A phenylalanine sits among the strands of a YbjN domain-containing protein from Chlamydiia, in a site that mixes hydrophobic side chains with polar and charged ones. This protein is the target for a 65-residue helical minibinder. Nothing here is measured: structures and effects on binding alike are computed predictions.

Target: MIPLSLDSLYDYLTSQSIDVKRQIETDQLYVLFKVQDQEFPVFLRSIDDGELIQLLAFIPISLESKTIPEVARLLHLFNKEIDIPGFGMDEKAKVVFYRVVLPAIEGQVSGEIIGGYINSIKVITETFFPVIAAVVSGTATFSEIVKKANEMDADR

Starting binder: GEERREEARKILRKWAAGYLDDMPEEELKELIEKIIDAFERAGGETEQELRITFMQFFNDYLFGR

Computed backbone of the complex, before any changes:
């Protein structure tokens, strides 16, 4: 268990060979990952006066107004399927994100659990990014994605 | 230089479009300058680095407490 502070988190993650960086102006840490040749950040910050730690990934996609309803349905479906939801979107800002919030216990958090969640966010993003991107661009529709998933289940 | 800052302002205004409806224009101008200042202090040079800096400030806007 370590104190929920940026200094403690930075030191721990660095000790685990995670290339964590600081953003002083917003009092956050971040880690950069890649998915299909695009970088995406995972931000860490304490919220609720040190009671919670937020992990937030911005998916490297810009939403388009005409496909927003399709993407909203898709993210809802994905959140049903994942053990630690979840995905979200902001229609005004046209962003897709994955947000997890964990409680501190007496001002402390497990560095191992946080490191595990950082890795889980990477894997979840890598897994779902191609499908999210296809629906955002209109290359695939929500109905086509569901149909393909049903065909894969039937093909077992 | 000032030409690079003006290009960054155009880019940031495009990314901020959508939630500008709820932010006064003077507040948005101040935010854009803060983002550019932070980007330059970090030694940023690429559009991707500018986008990461934007998202750091946007995170505060969306989920700040």
């Amino acid at each position: 268990m370590i104190p929920l502070s940026l200094d403690s988190l930075y030191d721990y993650l660095t000790s685990q060979s995670i290339d964590v960086k600081r953003q002083i102006e917003t009092d956050q840490l971040y880690v950069l990952f890649k998915v299909q040749d695009q970088e995406f950040p995972v931000f860490l910050r304490s919220i609720d006066d040190g009671e919670l730690i937020q992990l937030l990934a911005f998916i490297p996609i810009s939403l388009e107004s005409k496909t927003i309803p399709e993407v909203a349905r898709l993210l809802h479906l994905f959140n049903k399927e994942i053990d630690i939801p979840g995905f979200g979107m902001d229609e005004k800002a046209k962003v897709v994100f994955y947000r997890v919030v964990l409680p501190a216990i007496e001002g402390q958090v497990s560095g191992e659990i946080i490191g595990g969640y950082i890795n889980s966010i990477k894997v979840i993003t890598e897994t779902f990014f191609p499908v999210i991107a296809a629906v955002v661009s209109g290359t695939a529709t929500f109905s086509e994605i569901v149909k393909k998933a049903n065909e894969m289940d039937a093909d077992r | 230089g000032e030409e690079r800052r003006e290009e960054a302002r155009k880019i940031l205004r495009k990314w901020a479009a959508g939630y500008l409806d709820d932010m006064p224009e003077e507040e948005l101008k101040e935010l854009i300058e803060k983002i550019i200042d932070a980007f330059e202090r970090a030694g940023g040079e690429t559009e991707q680095e500018l986008r990461i800096t934007f998202m750091q400030f946007f995170n505060d806007y969306l989920f700040g407490r």

## Round 1: position 57

The starting binder has no reliably modelled placement, so its contacts are unknown. What does swapping F to A at position 57, in helix 3, do?

Prediction: Binding is essentially unchanged in the model. The placement stays uncertain, and the swap is dropped.

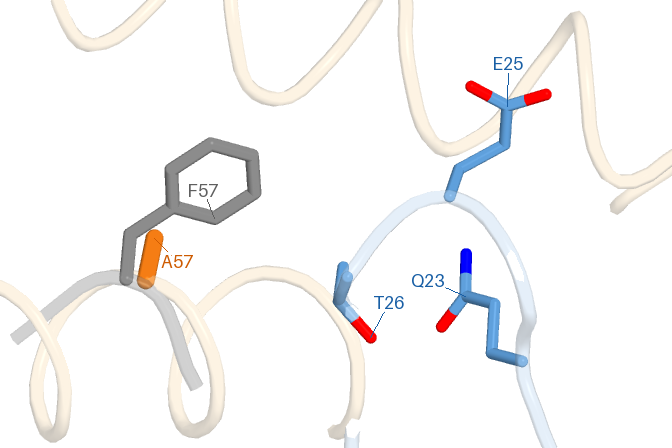
F to A at position 57 near target Q23, E25 and T26, with the old side chain gray, the new one orange and target residues blue. These views use one predicted model apiece and draw its polar contacts as dashes; the description keeps to bonds found in a majority of the models.

## Round 2: position 19

With the contacts still unknown, what follows from Y to H at position 19, in helix 1?

Prediction: The modelled interaction gets much stronger, making this the best design so far. The binder now settles into place, with H19 hydrogen-bonding to the backbone of target A93. The smaller ring may fit against this loop where tyrosine cannot.

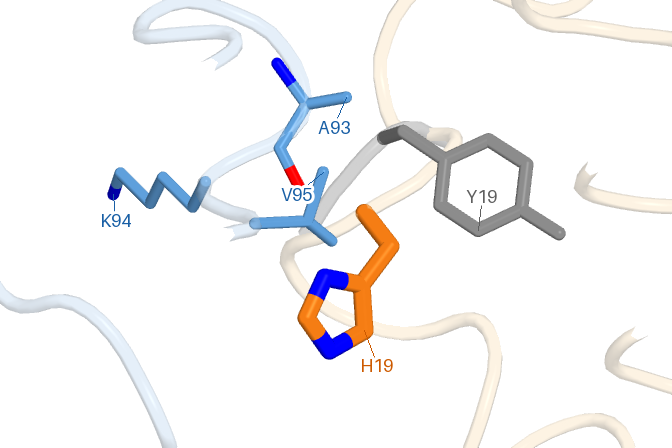
Y to H at position 19 near target A93, K94 and V95, with the old binder superimposed on the new pose.

## Round 3: position 63

Binder F63, in helix 3, rests against target L56, F97 and R99, and its backbone hydrogen-bonds to R45. How does F to R at position 63 fare?

Prediction: The swap is predicted to destabilize the complex greatly and is discarded. Arginine touches target R45 but gives up the ring's contacts and brings positive charge near R99. Lost packing and repulsion probably outweigh a new salt bridge from binder R65 to target D90.

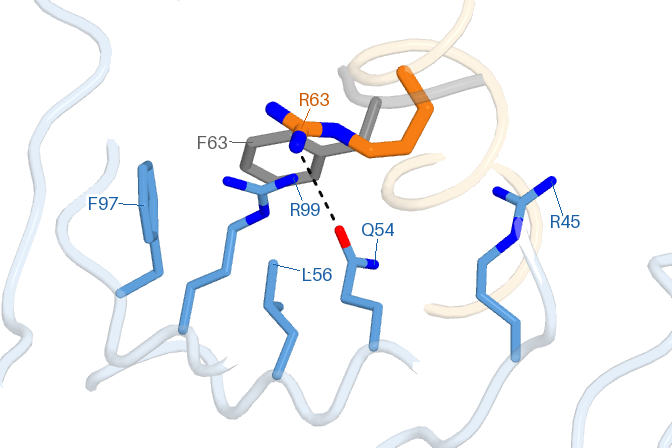
F to R at position 63, with target R45, Q54, L56, F97 and R99.

## Round 4: position 22

D22, in a binder loop, forms a salt bridge with target K92. Does D to L at position 22 matter?

Prediction: The variant scores level with the best design so far, so D22 stays. Leucine lies against K92, perhaps trading the charge pair for packing of similar worth.

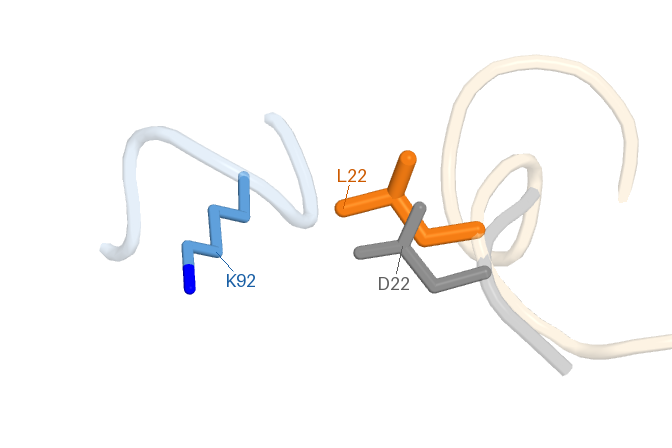
D to L at position 22, beside target K92.

## Round 5: position 58

The binder's F58, in helix 3, contacts the target's F58, A93 and V95. What comes of adding a hydroxyl, with F to Y at position 58?

Prediction: Modelled binding is much weaker, and phenylalanine stays. Tyrosine hydrogen-bonds to target D90 but loses V95, while binder M55 and Q56 also shed contacts. Accommodating the hydroxyl may displace the helix.

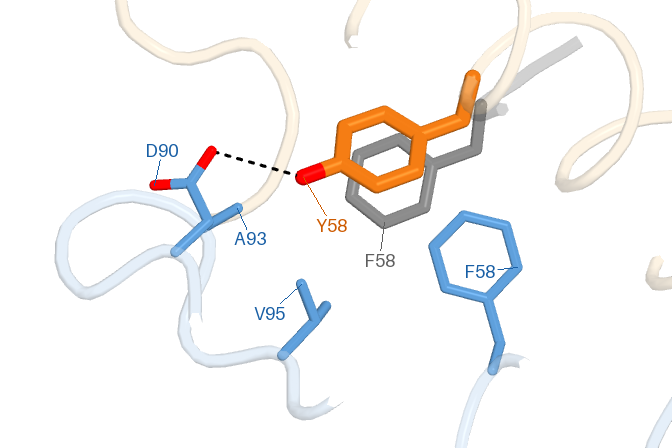
F to Y at position 58, with target F58, D90, A93 and V95.

## Round 6: position 38

Binder A38, in helix 2, sits against target E25. What happens with A to H at position 38?

Prediction: The swap is predicted to diminish binding and is not kept. Histidine retains the contact and adds a hydrogen bond to E25, but its bulk may cost more than that bond returns.

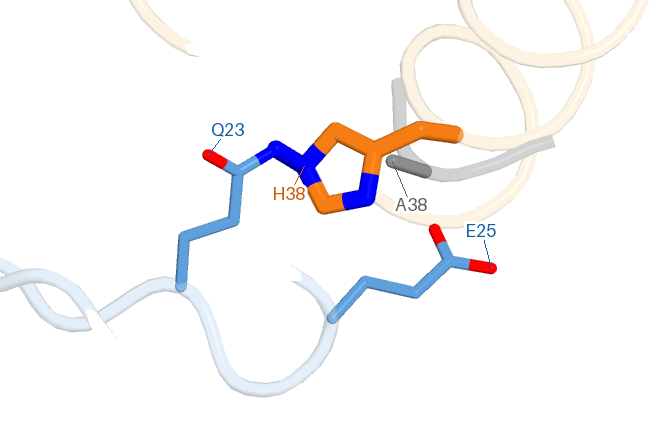
A to H at position 38, near target Q23 and E25.

## Round 7: position 18

Binder G18, in helix 1, only grazes target K92, A93 and K94. What does G to F at position 18 bring?

Prediction: Computed binding holds steady, and glycine remains. The ring meets target K94 while binder Q56 loses touch with target T26, changes that may offset each other.

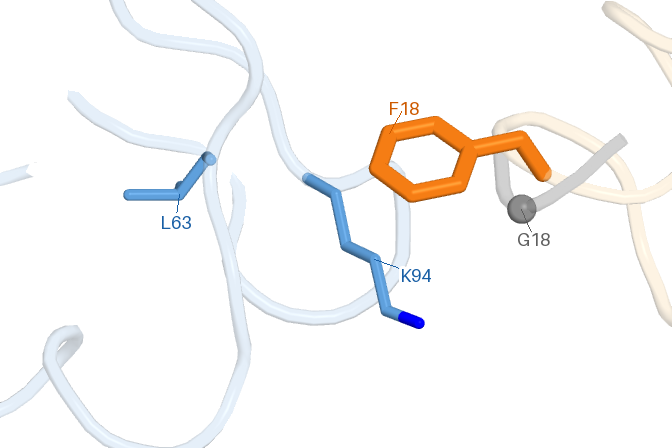
G to F at position 18, with target L63 and K94.

## Round 8: position 56

Binder Q56, in helix 3, touches target Q23, T26, Q28, Y30 and F43, hydrogen-bonding to Q23 and, through its backbone, to Q28. How does Q to S at position 56 compare?

Prediction: The swap is predicted to stabilize the complex and is carried forward. Serine keeps only the packing with Q23 and F43 and the backbone bond, while binder F57 now reaches target E25. A shorter side chain may let the helix seat more comfortably.

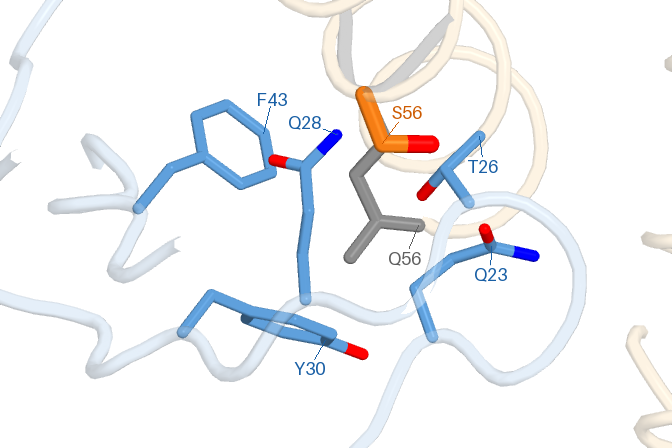
Q to S at position 56, among target Q23, T26, Q28, Y30 and F43.

## Round 9: position 52

Binder I52, in helix 3, nestles against target Y30, L32 and F43. What is the effect of I to K at position 52?

Prediction: The modelled interaction gets far weaker, so isoleucine stays. Lysine forms a salt bridge with target E39 and still touches Y30 and L32, but leaves F43. This hydrophobic patch probably suits a branched, nonpolar side chain better than a charged one.

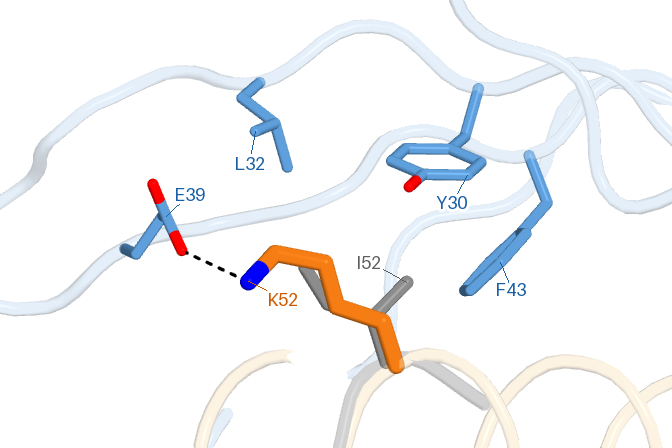
I to K at position 52, with target Y30, L32, E39 and F43.

## Round 10: position 18

Binder G18 still only brushes target K92, A93 and K94. What about G to I at position 18?

Prediction: The variant scores above the best design so far and replaces it. Isoleucine leans on target K94, and binder Q48 gains contact with target E39. Packing along the lysine's carbon chain may help, though phenylalanine also reaches K94 without a clear gain, so that contact cannot be the whole explanation.

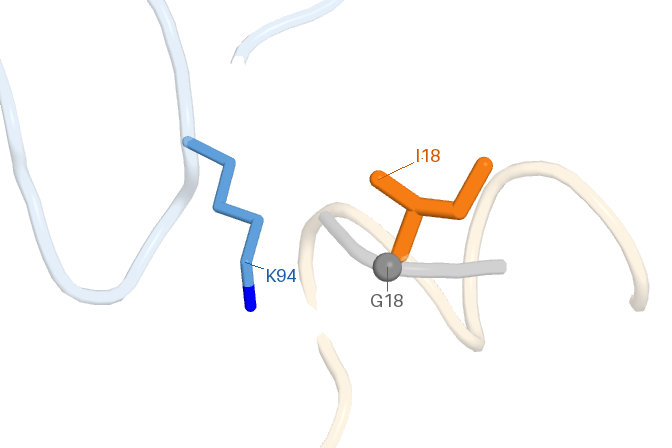
G to I at position 18, beside target K94.

## Round 11: position 41

Binder R41, in helix 2, touches target I24 and forms a salt bridge with E25. Does R to K at position 41 change anything?

Prediction: Expected binding is about the same, and arginine is retained. Lysine scarcely reaches E25, so the bridge may be worth little, or a new hydrogen bond from binder D60 to target Q28 may compensate.

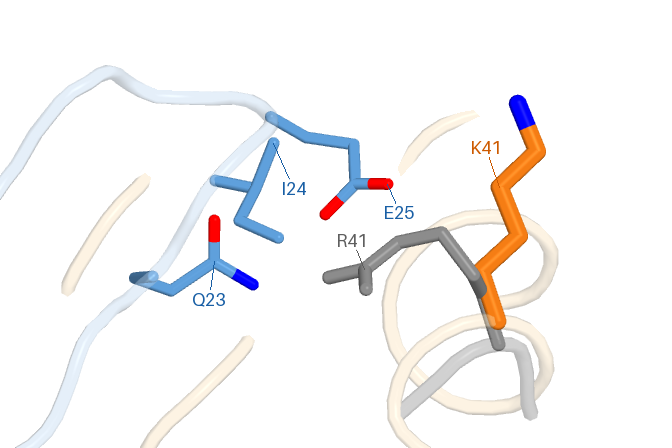
R to K at position 41, near target Q23, I24 and E25.

## Round 12: position 65

R65, at the binder's C-terminus, makes only glancing contact with target R45 and D48. How does R to H at position 65 turn out?

Prediction: The two designs score alike, and R65 stays. Histidine finds no lasting partner on the target, suggesting that this side chain contributes little.

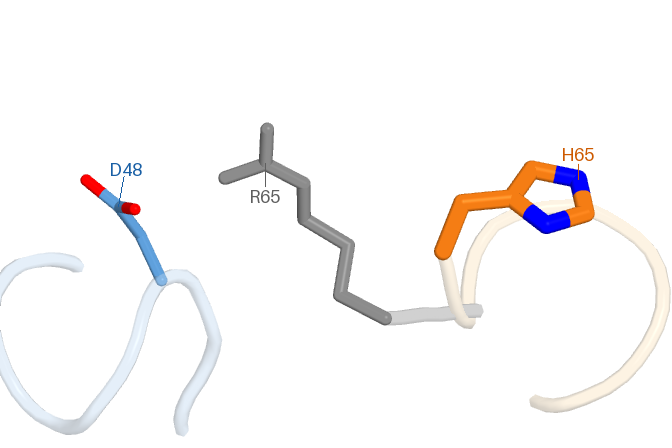
R to H at position 65, with target D48.

## Round 13: position 18

Binder I18 lies against target K94. What results from I to F at position 18?

Prediction: The modelled interaction hardly changes, so isoleucine remains. Phenylalanine also contacts K94, while the backbone of binder F63 loses its bond to target R45. Since phenylalanine ties with both glycine and isoleucine, the preference here is not sharply defined.

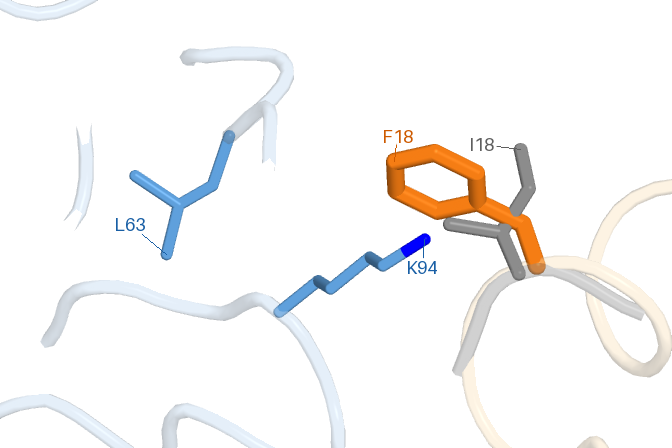
I to F at position 18, with target L63 and K94.

## Round 14: position 58

The binder's F58 still meets the target's F58, A93 and V95. Where does F to L at position 58 lead?

Prediction: The swap is predicted to boost binding and is kept. Leucine touches only target F58, but its neighbors adjust: binder N59 reaches target L56, D60 reaches target T26, and L62 shifts from target F58 to A93. Together with the tyrosine result, this suggests that less bulk lets helix 3 fit better.

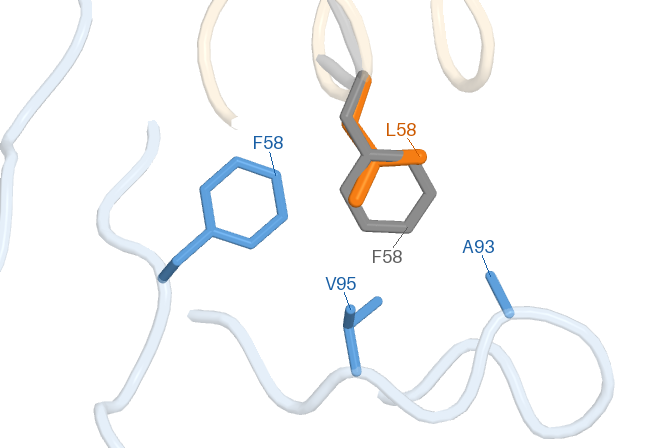
F to L at position 58, with target F58, A93 and V95.

## Round 15: position 56

By now binder S56 hydrogen-bonds to target Q23, besides touching F43 and bonding through its backbone to Q28. What does S to V at position 56 do?

Prediction: Computed binding is weaker, and serine stays. Valine keeps the packing and backbone bond but cannot hydrogen-bond to Q23, and binder Q48 loses its bond to target E39. Glutamine bonds to Q23 yet also trails serine, so small size probably matters here alongside polarity.

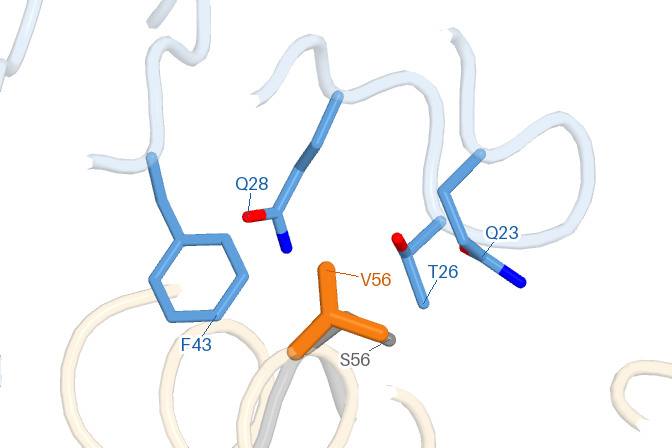
S to V at position 56, among target Q23, T26, Q28 and F43.

## Round 16: position 38

Binder A38 still rests on target E25. How does A to V at position 38 fare?

Prediction: The variant scores below the best design so far and is set aside. Valine also touches E25, but binder N59 and D60 lose their packing with target L56 and T26. As with histidine, extra bulk may disturb the fit.

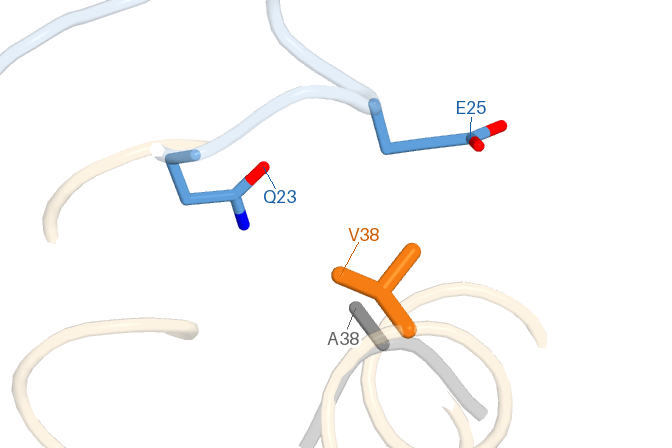
A to V at position 38, near target Q23 and E25.

## What this target wants

The best design overall comes from round 14 and scores far above the start, with a confidently predicted interface. It differs from the start by carrying I18, H19, S56 and L58.

Final binder: GEERREEARKILRKWAAIHLDDMPEEELKELIEKIIDAFERAGGETEQELRITFMSFLNDYLFGR

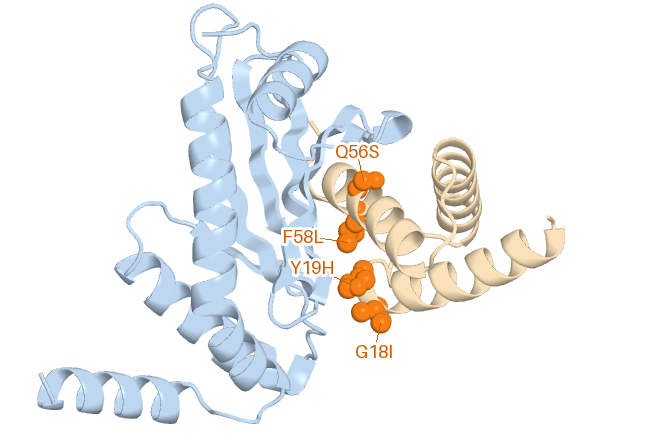
The whole final complex, with the target pale blue, the binder pale orange and side chains that differ from the start as orange spheres.

The predictions favor a binder that lays helix 3 across the target's strands with nonpolar side chains: I52 on target Y30, L32 and P41, L58 on target F58, and F63 on target L56, F97 and R99. Binder M55 adds packing, and Q48, N59 and D60 add polar contacts, though no swap tests these four.

Around that core, the models prefer a small polar serine at binder position 56 and alanine at 38. In helix 1 they favor histidine at 19, bonded to the backbone of target A93, and, less decisively, isoleucine at 18 against target K94. Binder positions 22, 41 and 65 tolerate the swaps tried.

The predictions argue against positive charge at binder positions 52 and 63, tyrosine at 19 and 58, and added bulk at 38 and 56, even when a swap brings a new hydrogen bond or salt bridge.